Side-chain replacements in an antibody Fv against a Bremerella YdhG-like protein

A loop tryptophan stands out on the YdhG-like domain-containing protein from Bremerella, at a site that also includes other aromatic residues and several basic side chains. The binder is an antibody Fv. All structures and effects reported here come from computation, and none from measurement.

Target sequence: MGNRRPSGVFSPKDLLADFPLSVRDTAQSLRKLVKEAVPDVREKAYPGWRIIGYRQSFYFAFIQPKADHVRLGFQWGTRLPDEEGLLEGEELSHIRYVPFESALDIPVDSITRLVQYASCHK

Starting Fv: VH: EVQLQQSGVELVRAGSSVKMSCKASGYTFTEYAYNWVKQRPGQGLEWIGYNNPIFELLAYNEKFKGKTTLTVDKSSSTAYMQLRSLTSEDSAVYFCARTDFDLDGDVMDYWGQGTTLTVSS VL: DIQMTQIPSSLSASLGDRVSISCRASQDIYKYLNWYQQKPDGTIKLLIYFASNLHSGVPSRFSGSGSGTDYSLTISNLEQEDIATYFCQQNFGQVPTFGGGTKLEIK

Heavy- and light-chain residues carry the prefixes H: and L: and are numbered sequentially along each chain; unprefixed residues belong to the target. In the starting model, the heavy chain surrounds Trp49 and reaches the loop from Leu92 to Ile95, while the light chain covers Phe10 and Pro47. Each mutant is compared with the parent sequence, the best design up to that point, and its replacements are kept only where stated.

The first mutant combines H:Asn52Asp in CDR-H2, where the asparagine lies against Trp49, with L:Tyr32Trp in CDR-L1, where the tyrosine touches Phe10 and Pro47. Introduced into the parent sequence, the pair produces a large loss in predicted binding. The complex cannot be placed reliably. A charge beside Trp49 or crowding near Pro47 could be responsible.

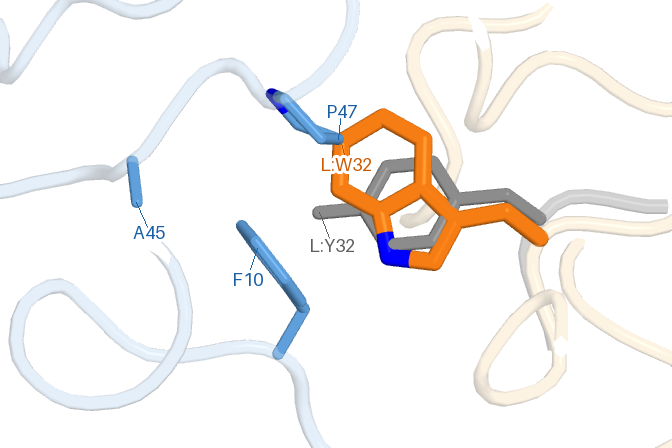
L:Tyr32Trp near Phe10, Ala45 and Pro47, with the old side chain gray, the new one orange and target residues blue. Only one of the repeated predictions is pictured each time, with dashes for its possible hydrogen bonds; the text goes by what most predictions agree on, which may be fewer bonds.

L:Tyr30Trp and L:Tyr32Trp enlarge the CDR-L1 tyrosines that rest on Phe10, the latter also on Pro47. With these replacements, the complex is expected to form less readily. Both tryptophans keep those contacts, L:Trp30 adds Asp14, and H:Ile54 reaches Tyr59, but H:Glu56 leaves Leu92. The larger rings may disturb the fit across the interface.

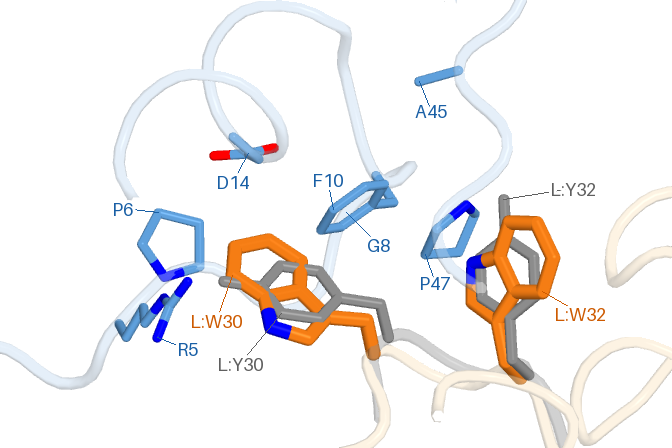
L:Tyr30Trp and L:Tyr32Trp near Phe10, Asp14 and Pro47.

H:Phe55Thr replaces a CDR-H2 ring that sits against Ile51 and Phe62. The mutant behaves as a compromised binder in the model. Its placement is uncertain, but a short, polar threonine probably cannot cover this hydrophobic patch as phenylalanine does.

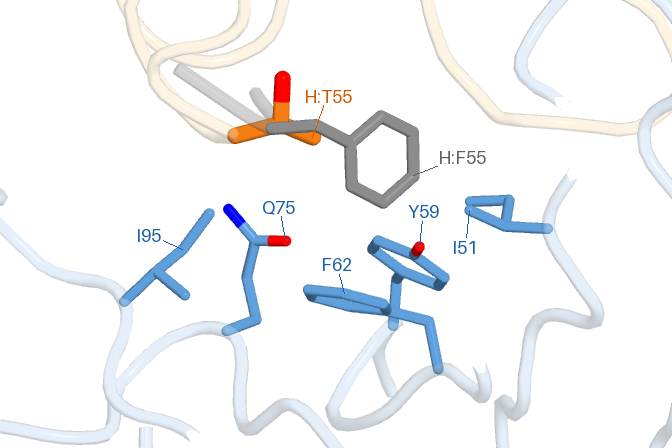
H:Phe55Thr near Ile51, Tyr59 and Phe62.

H:Asp102His alters a CDR-H3 residue that forms a salt bridge with Arg55, and the accompanying L:Tyr32Arg removes a ring from Phe10 and Pro47. From what the model says, the pair likely diminishes binding. The histidine makes only a hydrogen bond to Arg55, and the new arginine keeps Pro47 but loses Phe10, while L:Lys31 gains Gly8. Either the lost charge pairing or the lost aromatic contact could account for the decline.

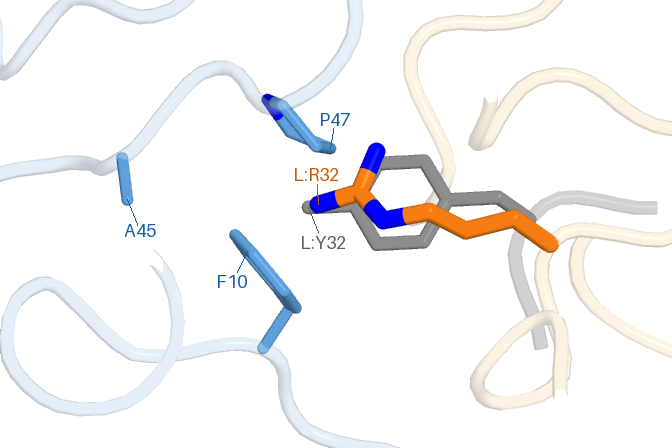
L:Tyr32Arg near Phe10, Ala45 and Pro47.

L:Ala51Leu enlarges a CDR-L2 residue that has no persistent contact with the target. It makes for a worse predicted binder. The leucine also stays clear of the target. Elsewhere, contacts appear with Ser7, Val9 and Tyr59, while H:Glu56 loses its hold on the His94 side chain. The effect seems indirect, and the contacts do not establish its cause.

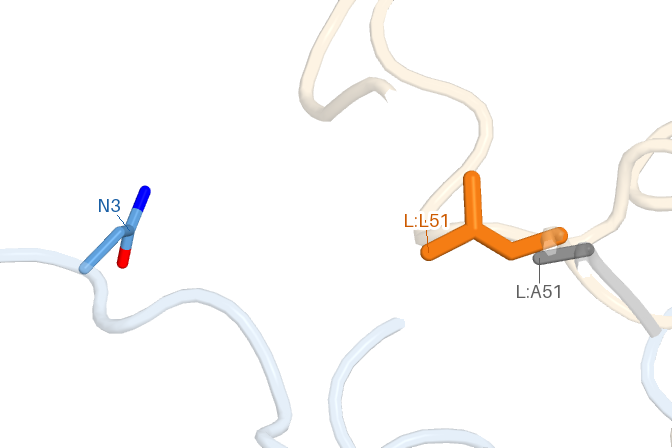
L:Ala51Leu near Asn3.

L:Tyr30Lys and L:Tyr32Arg put positive charges in place of the rings covering Phe10 and Pro47. Together they produce a large loss in computed binding. No dependable arrangement of the complex emerges. Flexible, charged side chains are presumably poor partners for this nonpolar surface, particularly with Lys44 nearby.

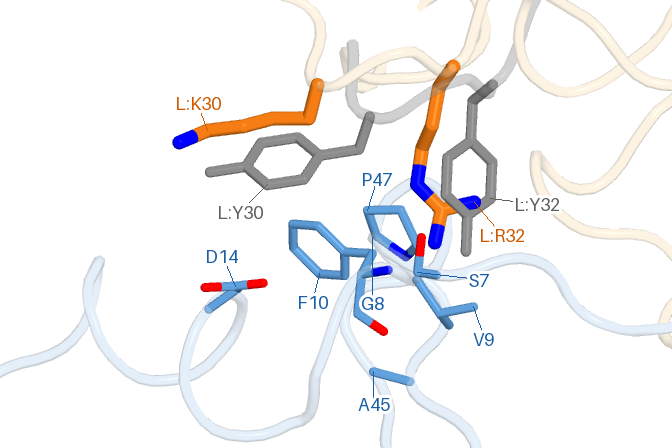
L:Tyr30Lys and L:Tyr32Arg near Phe10, Asp14 and Pro47.

H:Leu57Asn changes a CDR-H2 residue that only grazes Gln64. The complex is predicted to form about as readily as before. The asparagine has no lasting contact, H:Ile54 gains Tyr59, and Lys44 loses its backbone hydrogen bond with H:Phe101 and its salt bridge with H:Asp106. Those links to Lys44 may contribute little, or their loss may be offset.

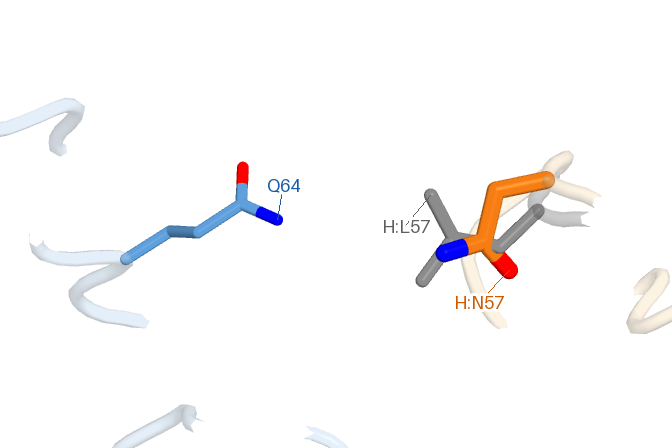
H:Leu57Asn near Gln64.

H:Asn52Trp, beside Trp49, is paired with H:Glu56Met. The original glutamate lies along Leu92 to Ile95, hydrogen bonding to the backbone of Ser93, His94 and Ile95 and to the Ser93 and His94 side chains. This mutant behaves as a severely compromised binder in the model. Its position on the target is unresolved. Methionine cannot reproduce the carboxylate's bonding, and tryptophan may be too large for its site.

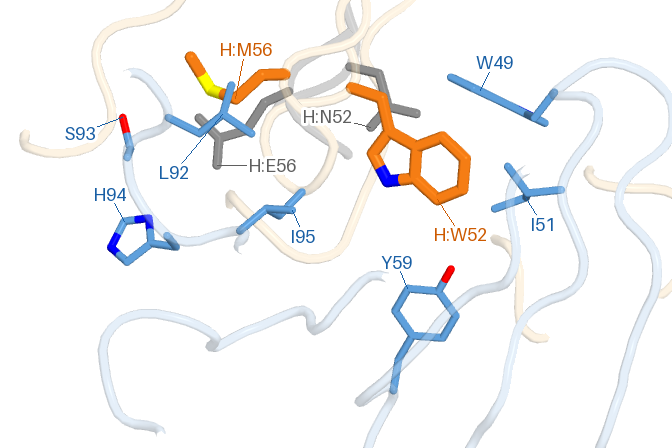
H:Asn52Trp and H:Glu56Met near Trp49 and the loop from Leu92 to Ile95.

L:Gln94Thr shortens a CDR-L3 side chain that leans on Arg50. According to the model, it likely has little or no effect on binding. Threonine still touches Arg50, and L:Tyr30 picks up Gly8. This contact apparently needs neither the length nor the amide of glutamine.

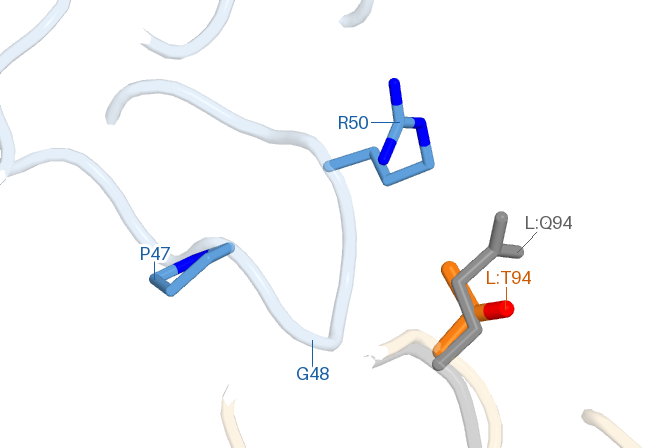
L:Gln94Thr near Pro47, Gly48 and Arg50.

H:Ile54Phe changes a CDR-H2 residue that hydrogen bonds through its backbone to Gln75 and His94. It comes with H:Val107Ala, at a CDR-H3 position without regular target contact. The pair makes for a much better predicted binder, and the mutant becomes the parent sequence. The phenylalanine preserves the backbone bonds and lays its ring against Tyr59 and Gln75, although H:Phe55 loses Phe62. The alanine remains out of contact. Added aromatic packing is the likelier explanation, but neither replacement is tested alone.

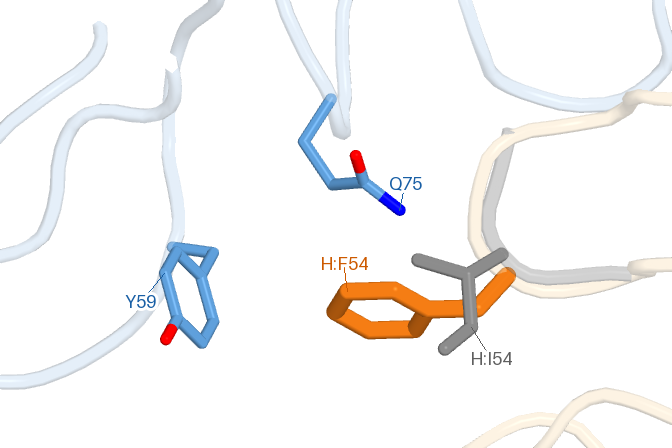
H:Ile54Phe near Tyr59 and Gln75.

L:Asn91Ser trims a CDR-L3 residue in marginal contact with Gly48. Introduced into the parent sequence, it produces a gain in predicted binding and is carried forward. Serine is just as marginal a neighbor of Gly48, so the contacts leave the gain unexplained. A smaller side chain may let the surrounding loops settle more easily.

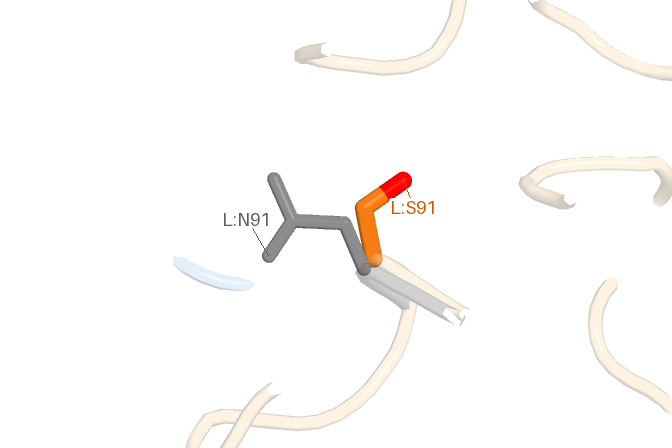
L:Asn91Ser, with no target residue close enough to be drawn.

H:Asn52Gly removes a side chain that now only brushes Trp49, and L:Tyr30Asp replaces a ring on Phe10. With both, the complex is expected to form far less readily. The binder shifts, with the aspartate forming a salt bridge to Arg42 and the glycine making no stable contact. H:Tyr50 moves from Trp49 to Gly48, and H:Phe54 meets Ile95 but loses its backbone bonds to Gln75 and His94. The new charge pair apparently cannot make up for the disrupted contacts.

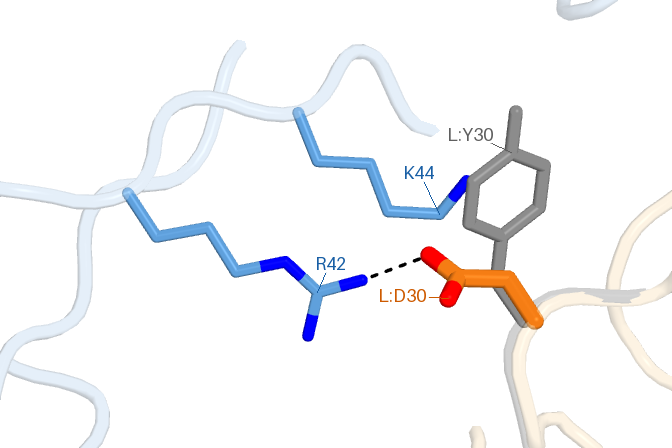
L:Tyr30Asp near Arg42 and Lys44, with the old binder superimposed on the new pose.

L:Tyr32Phe removes the hydroxyl from a ring whose contact in the current parent is Pro47. In the model, the mutant behaves as a binder roughly equivalent to the parent sequence. Phenylalanine retains Pro47, which suggests that the ring supplies the interaction and the hydroxyl is dispensable.

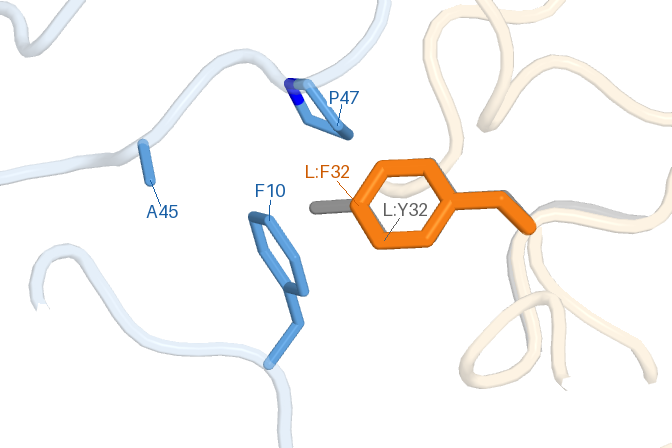
L:Tyr32Phe near Phe10, Ala45 and Pro47.

L:Tyr32Val removes that ring from Pro47, while L:Phe92Glu replaces a CDR-L3 residue that touches Phe10 and Pro47 and shares a backbone hydrogen bond with Gly48. The model indicates that the pair likely diminishes binding sharply. The Fv finds no well-defined position. A short valine and a charged glutamate would strip much of the aromatic cover from Pro47, though their separate effects are unknown.

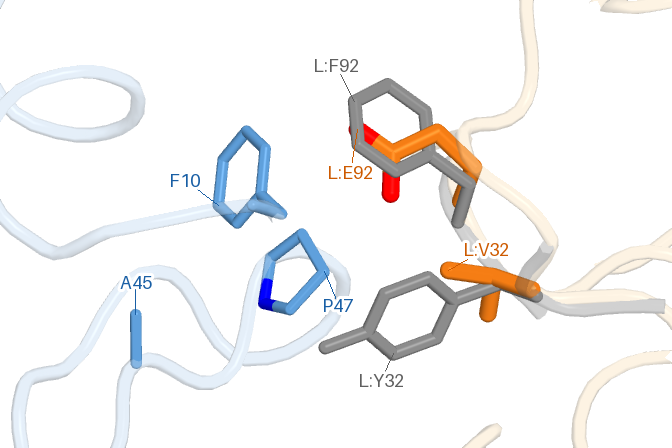
L:Tyr32Val and L:Phe92Glu near Phe10 and Pro47, with the mutant superimposed on the earlier design's pose.

H:Asn52Tyr, at the edge of Trp49, is combined with H:Glu56Met, at the residue bonded to Ser93, His94 and Ile95. These make for a much worse predicted binder. The tyrosine meets Trp49, but methionine keeps only nonpolar contact with Leu92 and Ile95. H:Ala33 loses Trp49 and H:Phe101 its bond to Lys44, while H:Phe101 gains Tyr59 and H:Asp106 gains Trp49. The extra packing probably fails to repay the lost hydrogen bonds, and the tyrosine may also crowd its neighbors.

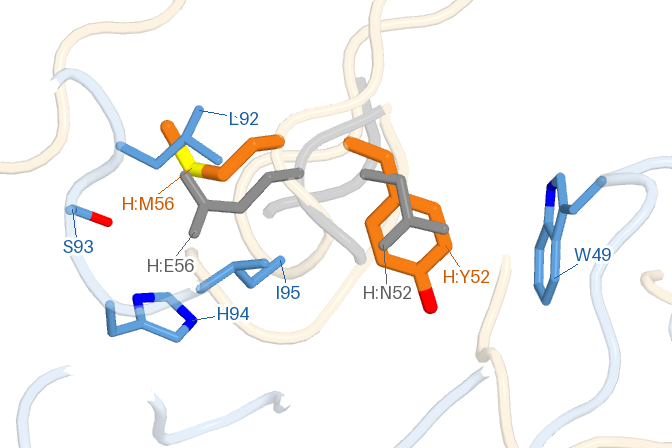
H:Asn52Tyr and H:Glu56Met near Trp49 and the loop from Leu92 to Ile95.

H:Glu56Ile replaces the same hydrogen-bonding glutamate, alongside L:Ser91His at the position bordering Gly48. The pair produces a loss in computed binding. Isoleucine touches Leu92, His94 and Ile95 without hydrogen bonds, the histidine reaches Trp49, and H:Asp106 gains a hydrogen bond to Trp49. The result again fits a preference for carboxylate at H:56, although the larger residue at L:91 may share the cost.

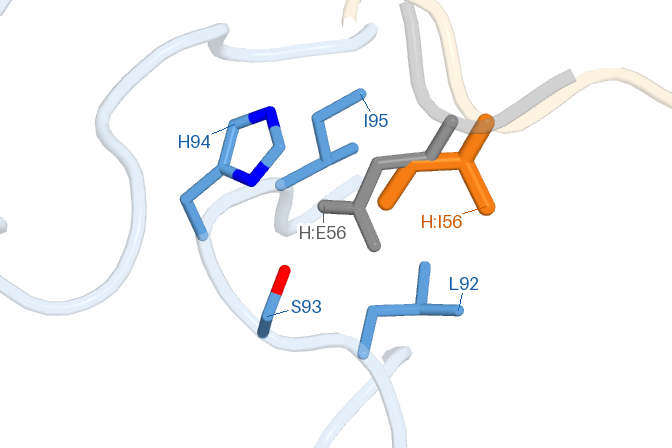
H:Glu56Ile beside Leu92, Ser93, His94 and Ile95.

H:Phe101Pro changes a CDR-H3 residue that contacts Tyr46 and Trp49 and bonds through its backbone to Lys44. The complex is predicted to form more readily, and the replacement is kept. Proline preserves these contacts and adds a backbone hydrogen bond to Tyr46. H:Phe55 gains Tyr46 and Gln75, and H:Asp102 gains a hydrogen bond to Tyr59. The compact, rigid ring may hold the loop in a suitable shape while leaving room for its neighbors.

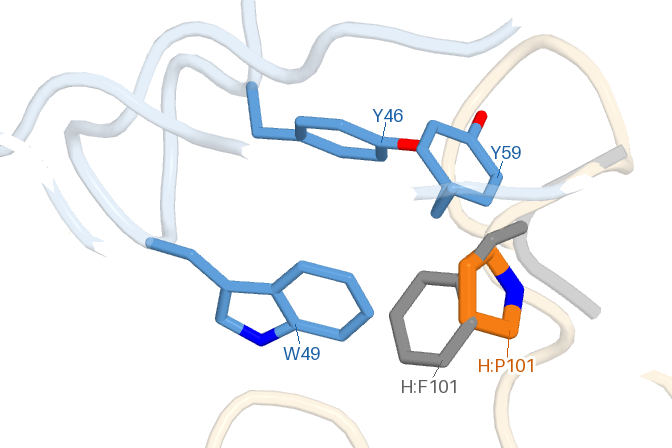
H:Phe101Pro near Tyr46, Trp49 and Tyr59.

The best design overall carries H:Ile54Phe, H:Phe101Pro, H:Val107Ala and L:Asn91Ser. It is predicted to bind far better than the starting Fv, and its interface is modelled with confidence.

Final Fv: VH: EVQLQQSGVELVRAGSSVKMSCKASGYTFTEYAYNWVKQRPGQGLEWIGYNNPFFELLAYNEKFKGKTTLTVDKSSSTAYMQLRSLTSEDSAVYFCARTDPDLDGDAMDYWGQGTTLTVSS VL: DIQMTQIPSSLSASLGDRVSISCRASQDIYKYLNWYQQKPDGTIKLLIYFASNLHSGVPSRFSGSGSGTDYSLTISNLEQEDIATYFCQQSFGQVPTFGGGTKLEIK

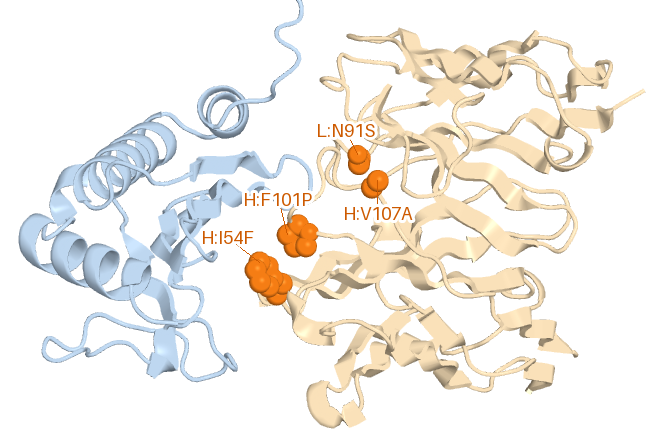
The whole final complex, with the target pale blue, the binder pale orange and side chains that differ from the start as orange spheres.

The predictions favor a binder that encloses Trp49 in largely nonpolar contacts, here from H:Ala33, H:Tyr50, H:Phe55, H:Leu57, H:Thr99 and H:Pro101. They favor phenylalanine at H:55 for the patch around Ile51 and Phe62, probably phenylalanine at H:54 against Tyr59 and Gln75, and proline at H:101 beside Tyr46. Phe10 and Pro47 appear best covered by tyrosine- or phenylalanine-sized rings at L:30, L:32 and L:92. The preferred polar partners are glutamate at H:56 for the loop from Ser93 to Ile95 and aspartate at H:102 for Arg55. Serine is favored over asparagine at L:91, while H:57 and L:94 each tolerate the replacement tried.

The predictions disfavor threonine at H:55 and leucine at L:51. They also argue against charges or tryptophans in place of the light-chain rings, nonpolar residues at H:56, and replacing H:Asn52, although these cautions rest on paired replacements. Across the site, new contacts seldom appear to compensate for lost aromatic cover or lost hydrogen bonds to the His94 loop.